Side-chain changes in a minibinder against a bacterial TIGR00725 family protein

The binder covered a largely helical surface of a bacterial TIGR00725 family protein, together with the glycine-rich and polar loops around it. All structures and outcomes described here were computed, and none was tested by experiment.

Target sequence: MIKIGIIGPNKSVCGNDLYDFGENLGKVIAKKDRVFLNGGAGGFMEAVCKGVKSSKETFDGQTIGILQGDNAEEANEFIDIAIPTGMGIARNMILVNSSDIIIAAGGGAGTLSELAFAWQKKKIVLCVTEFGGWSKELAGKNLDHRLKDLLIPVKTIEAIENYIKQM

Starting binder sequence: SSDIPIADMTPEQRARLLERMERELHRAFLEGPDPDGDGGEPTPATRALLTPFLAFLLPIVKRMVAPPQ

A model of the two together, with the target as the first chain:
């Protein structure tokens, strides 16, 4: 069972193009040997979950929300299992530690904190570069070996699926 | 665009990048509203939790942009 972390902006920052990308991504990568971990909020987090739950391969419990707040009802409607932490943005440690691989797109300071922590924990992050944000700014930009092998630039859903499939 | 590898940045460029990262993290963790978040300011209890977590995170960010040894 592969645990895939999903990182990206909330509704207020997530434009329609990124939302559509997330929904299509979730539908393609929803395989029976995969579960999806995210912050359980709107925007890109919701879009990917919506895509996953629209797949014929989806199952109950496949989408897991690790929430900042202490009320499970705050999770988007496509989360099967909501874990209310009450830790605020610090919940990002739980998300990163629990993930085998992470997909990140766009994002501001929350995404930056997750990318930094993932880098410290030596987690591979597939950084979608087409929607700006810290995912673009940190992805594969430097030839410094500390970053280039962990924060991998990707442009397409096919590239993401091919990477995960060969794990 | 910002395609300069961190290893090729001048000390001044690294300092500017780090300052921007630290400012964004400080705002998101302690001030609110977080542009990536759903809500307003953290409650006092949440802020008390996040203050030491931000202090833990900042050295990691500093190492991300530091020159290699």
């Amino acid at each position: 069972m592969i645990k895939i972390g999903i990182i990206g902006p909330n509704k207020s920052v997530c434009g329609n193009d990124l939302y559509d990308f997330g929904e299509n991504l979730g539908k393609v990568i929803a395989k029976k040997d995969r579960v999806f971990l995210n912050g359980g909020a709107g925007g890109f987090m919701e879009a990917v979950c919506k895509g996953v739950k629209s797949s014929k391969e989806t199952f109950d419990g496949q989408t897991i929300g690790i929430l900042q707040g202490d009320n499970a009802e705050e999770a988007n409607e496509f989360i099967d299992i909501a874990i209310p932490t009450g830790m605020g943005i610090a919940r990002n440690m739980i998300l990163v530690n629990s993930s085998d691989i992470i997909i990140a797109a766009g994002g501001g300071a929350g995404t930056l904190s997750e990318l930094a922590f993932a880098w410290q924990k030596k987690k591979i992050v597939l950084c979608v570069t087409e929607f700006g944000g810290w995912s673009k700014e940190l992805a594969g930009k430097n030839l410094d070996h500390r970053l280039k092998d962990l924060l991998i630039p990707v442009k397409t859903i096919e590239a993401i699926e091919n990477y995960i499939k060969q794990m | 665009s910002s395609d300069i590898p961190i290893a090729d940045m001048t000390p001044e460029q690294r300092a500017r990048l780090l300052e921007r990262m630290e400012r964004e993290l400080h705002r998101a963790f302690l001030e609110g509203p977080d542009p990536d978040g759903d809500g307003g300011e953290p409650t006092p209890a949440t802020r008390a939790l996040l203050t030491p977590f931000l202090a833990f995170l900042l050295p990691i960010v500093k190492r991300m942009v530091a020159p290699p040894q």

In the 69-residue starting design, the binder's first helix lay against target I89, L112, S113 and W134, while its second ran from target M87 to Q120. Its N-terminal segment and the loop between its helices reached the surrounding target loops. Each round mutated the best binder so far, termed the template.

1. Two mutations were made in the second helix: T to Q at position 46, which had grazed target G86 and G88, and F to E at position 56, which had packed against target F117. The pair was predicted to bind more tightly than the starting design and became the template. Q46 lightly touched target Q68 and G86 through G88, while E56 only brushed target M93 and F117. Glutamine's longer reach may have helped, but neither mutation was tested alone.

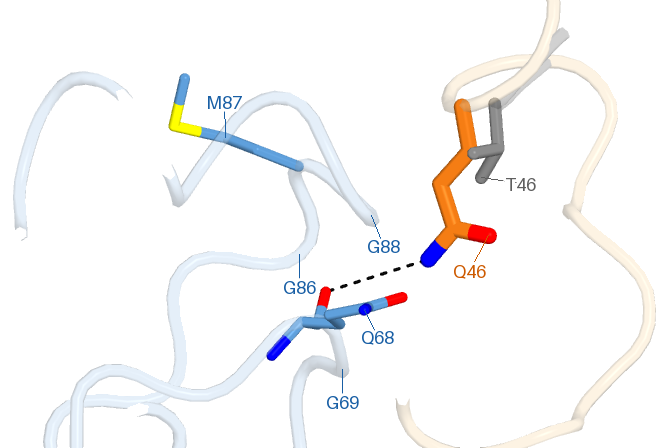
T to Q at position 46 beside target Q68 and G86 through G88, with the old side chain gray, the new one orange and target residues blue. Only one of the repeated predictions is pictured each time, with dashes for its possible hydrogen bonds; a bond that most other predictions lack is treated as absent in the text.

2. A was changed to P at position 7, an N-terminal loop residue without steady target contact. In the prediction this variant came out ahead, and it was carried forward. P7 grazed target K141 and N142, and binder D38 gained packing against target A41. Such light contacts left the cause uncertain.

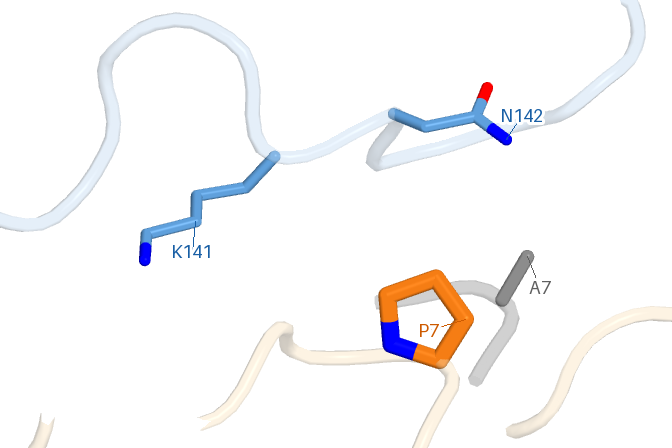
A to P at position 7, with target K141 and N142.

3. E was changed to S at position 56, which had no lasting target contact in the template. The target was expected to be held about equally tightly, so the template was retained. Serine likewise made no steady contact, suggesting that the interface depended little on the glutamate's charge or length.

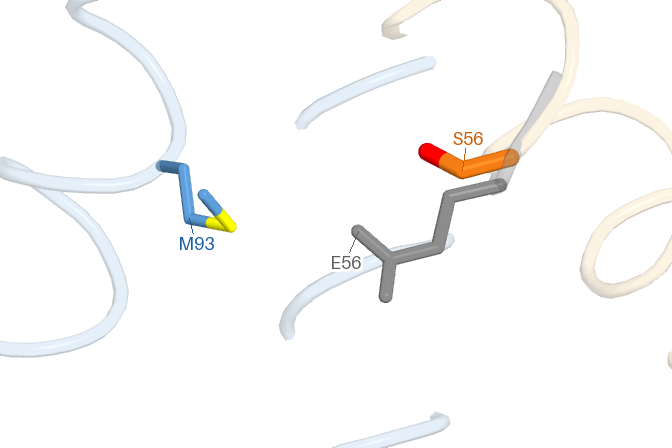
E to S at position 56, with target M93.

4. R was changed to P at position 63, where arginine in the second helix had packed against target W119 and hydrogen-bonded to target Q120. The mutation produced looser predicted binding and was discarded. Proline still met W119 but lost the bond to Q120. Having no backbone amide hydrogen, it may also have disturbed the helix.

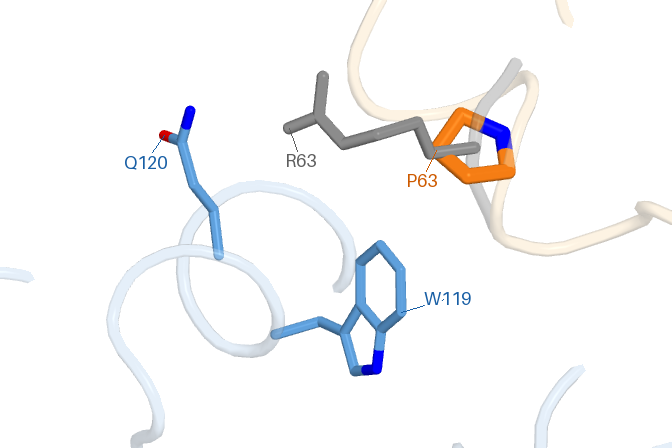
R to P at position 63, with target W119 and Q120.

5. D to L at position 36 was combined with R to Y at position 63. The loop aspartate had nestled against target P9, G107, G108 and G110, hydrogen-bonding to the backbone of G108, G110 and T111 and to the T111 side chain; the arginine had engaged target W119 and Q120. This pair was predicted to fall behind the template and was not kept. L36 touched only target V13. Y63 packed against target W119 and R146 and formed a backbone hydrogen bond to R146, but lost Q120. Leucine cannot replace a carboxylate's hydrogen bonds, a plausible cause, although both mutations could have contributed.

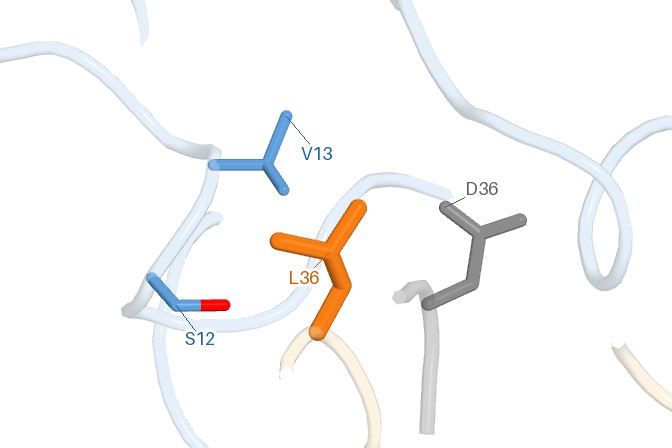
D to L at position 36, with target S12 and V13 and the old binder laid onto the new pose.

6. Q was changed to N at position 69, the C-terminal residue, which had made no steady contact. The modelled hold on the target was about the same, and the template stood. N69 grazed target H145 while binder P68 lost its packing there, consistent with a tail that contributed little.

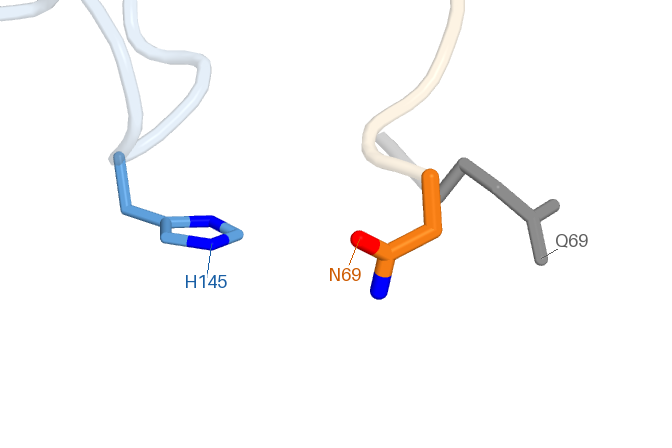
Q to N at position 69, with target H145.

7. S to Y at position 1 was paired with G to S at position 37. The serine had lacked steady contact, whereas the loop glycine had formed a backbone hydrogen bond to target N10. Together they gave looser predicted binding and were dropped. Y1 packed against target E137, and S37 kept the N10 bond while adding one to target Q68, but binder D36 lost its bond to the target T111 side chain. Replacing the flexible glycine may have shifted the loop, though the two mutations were not separated.

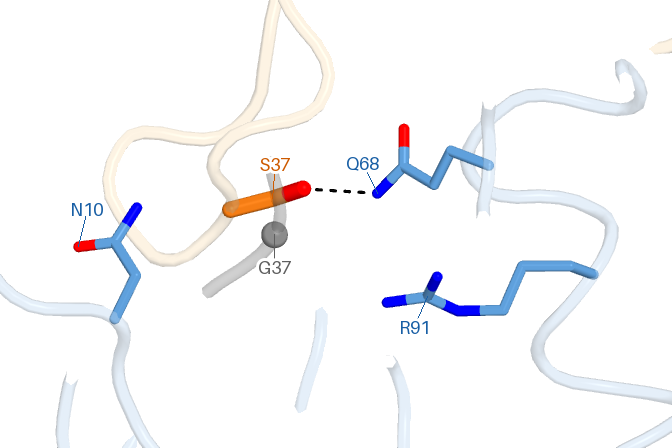
G to S at position 37, with target N10, Q68 and R91.

8. I was changed to V at position 6, in the N-terminal loop, where isoleucine had packed against target K141 and L143. The variant was computed to trail the template and was set aside. Valine merely brushed target N142. One carbon shorter, it probably reached this target loop less well, and new contacts from binder R14 and Q46 did not appear to compensate.

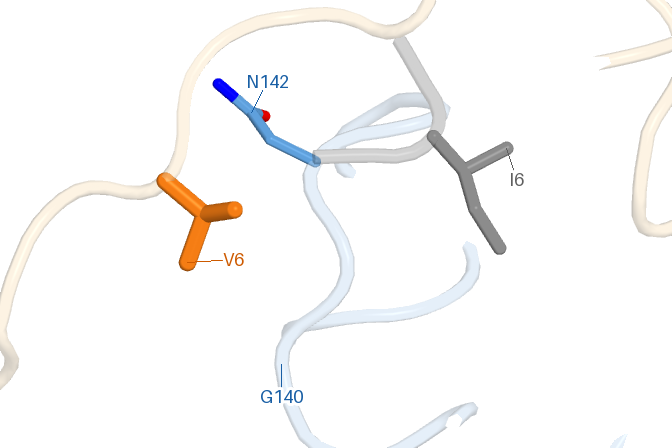
I to V at position 6, with target G140 and N142 and the old binder laid onto the new pose.

9. P was changed to D at position 7, which had lightly touched target K141 and N142. The target was predicted to be held about as tightly as before, and proline stayed. D7 packed against target D144, bringing like charges together. The added contact may have offset the repulsion; in any case, proline's rigid ring did not seem essential here.

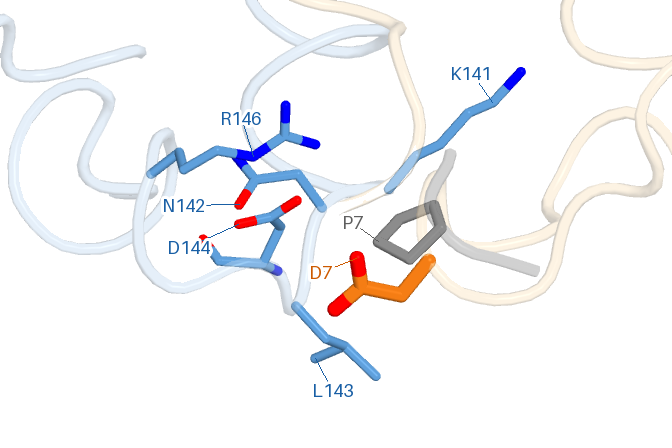
P to D at position 7, with target K141 through D144 and R146.

10. I was changed to R at position 60, in the second helix, where isoleucine had packed among target A116, F117, W119 and Q120. Predicted binding was far looser, and the mutation was rejected. Of these partners, arginine retained only Q120. A long, charged side chain was probably ill suited to a mostly nonpolar hollow that the compact isoleucine had filled.

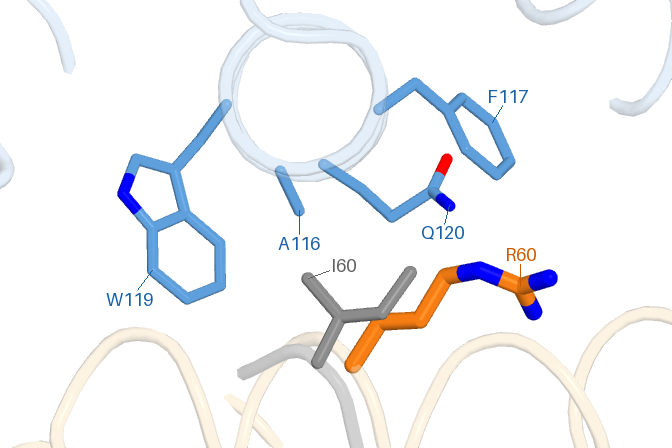
I to R at position 60, with target A116, F117, W119 and Q120.

11. D was changed to N at position 34, a loop residue that had hydrogen-bonded to target Q68 and packed against target I89. The variant came out behind in the prediction, leaving the template unchanged. Asparagine lost the bond and only skimmed I89, while binder D36 lost contacts with target P9, G107 and T111. Since the two side chains are similar in size, the carboxylate itself probably helped position the loop.

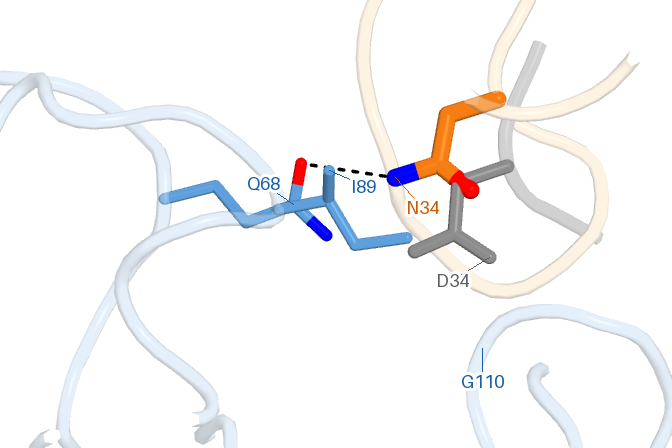
D to N at position 34, with target Q68, I89 and G110.

12. D was next changed to V at position 34, again replacing the partner of target Q68 and I89. The target was expected to be held more weakly, and aspartate was retained. Valine made no steady contact, and binder D36 lost its bonds to both the backbone and the side chain of target T111. Both replacements thus suggested that D34 supported the nearby hydrogen-bond network.

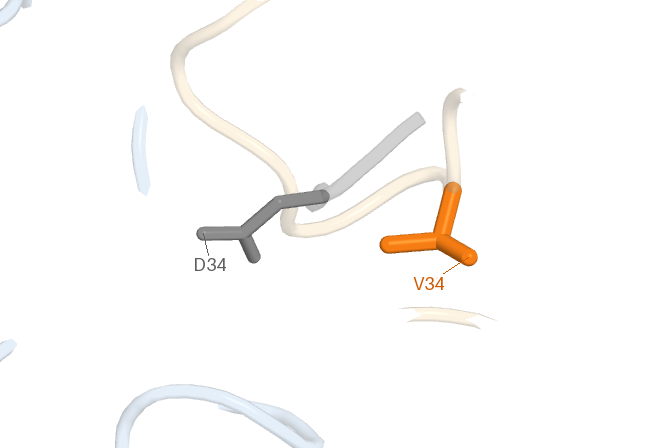
D to V at position 34, with the old binder laid onto the new pose and no target residue near enough to be drawn.

13. L was changed to G at position 57, where leucine in the second helix had rested against target S113 and F117. The mutation produced far looser predicted binding and was discarded. The binder could no longer be placed reliably, so its contacts could not be read. Glycine probably both left a gap in the interface and destabilized the helix.

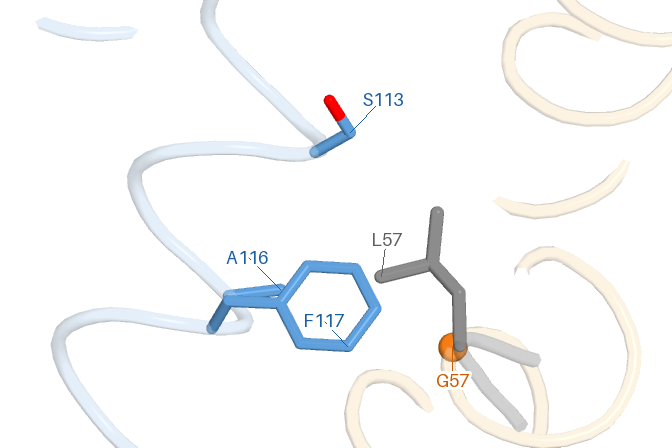
L to G at position 57, with target S113, A116 and F117.

14. Q was changed to N at position 46, which in the template had hydrogen-bonded to the backbone of target G86. The variant was predicted to finish behind the template and was not adopted. Asparagine made only glancing contact with target G86, M87 and G88. Its amide, one methylene closer to the helix, probably could not reach far enough to form the bond.

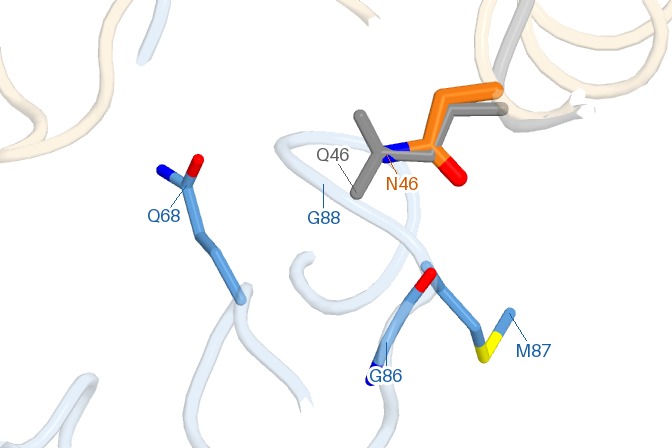
Q to N at position 46, with target Q68, G86, M87 and G88.

15. L was changed to V at position 50, a second-helix residue packed against target I89 and A90. The target was predicted to be held more tightly, and this variant became the template. Valine kept both partners. Farther away, binder I6 traded its contact with target K141 for packing and a backbone hydrogen bond with target N142, and binder P7 met target L143. The smaller side chain may have let the binder settle differently, although the local contacts did not explain the gain.

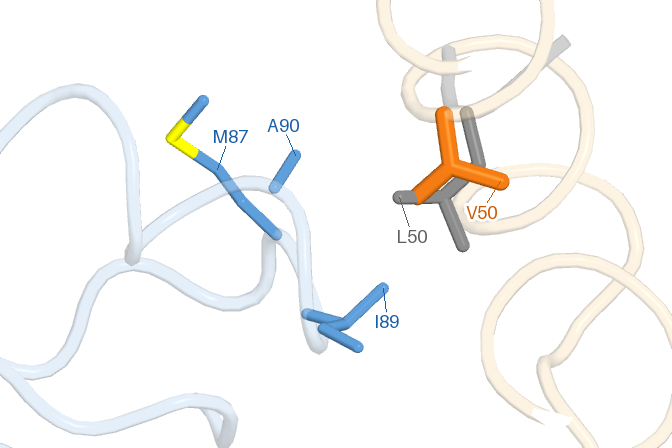
L to V at position 50, with target M87, I89 and A90.

16. L to S at position 25 was combined with G to K at position 37. The leucine, in the first helix, had packed against target A109, L112 and S113, and the glycine's backbone had bonded to target N10. The pair gave far looser predicted binding and was rejected. No dependable placement of the binder emerged. Lost nonpolar packing, a distorted loop or both may have been responsible.

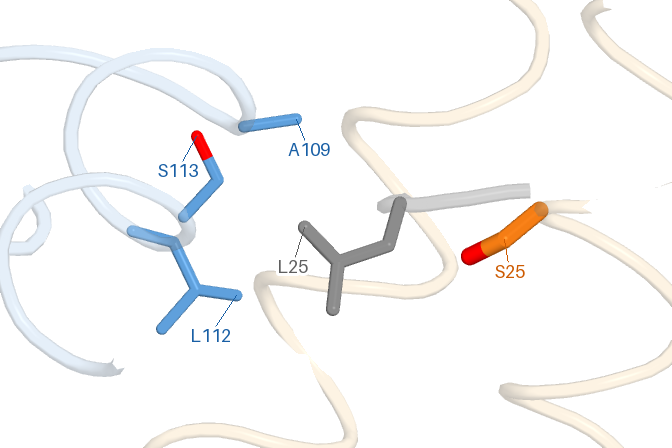
L to S at position 25, with target A109, L112 and S113 and the variant laid onto the earlier design's pose.

The best design overall came from round 15 and carried A to P at position 7, T to Q at position 46, L to V at position 50 and F to E at position 56. Its interface was modelled with confidence, and it was predicted to bind far better than the starting design.

Final binder sequence: SSDIPIPDMTPEQRARLLERMERELHRAFLEGPDPDGDGGEPTPAQRALVTPFLAELLPIVKRMVAPPQ

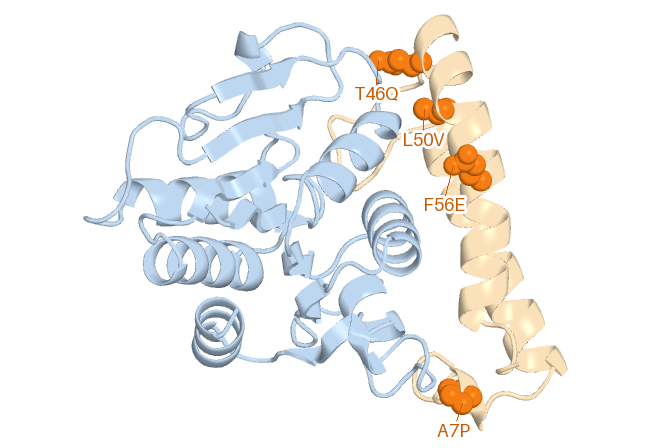
The final complex, with the target pale blue, the binder pale orange and side chains that differ from the start as orange spheres.

Against this target, the predictions favored nonpolar helix faces beside a precisely placed polar loop. On the binder, I60 and L57 suited the patch from target S113 to Q120, and the small, branched V50 suited target I89 and A90. Binder L25, F29 and F53 extended this packing, and binder L17 through E24 covered target W134, although none of these was varied alone. Polar contacts favored aspartate at binder position 34 for target Q68, glutamine at 46 for the target G86 loop and arginine at 63 for target W119 and Q120. Paired mutations also argued, less conclusively, for keeping binder D36 and G37.

At the edges, binder position 6 favored isoleucine over valine, position 7 accepted proline or aspartate, and positions 56 and 69 tolerated the polar exchanges tried. The predictions chiefly warned against a charged residue at 60, glycine or proline at the helical contacts tested, and changes that loosened the hydrogen bonds between binder D36 and target T111.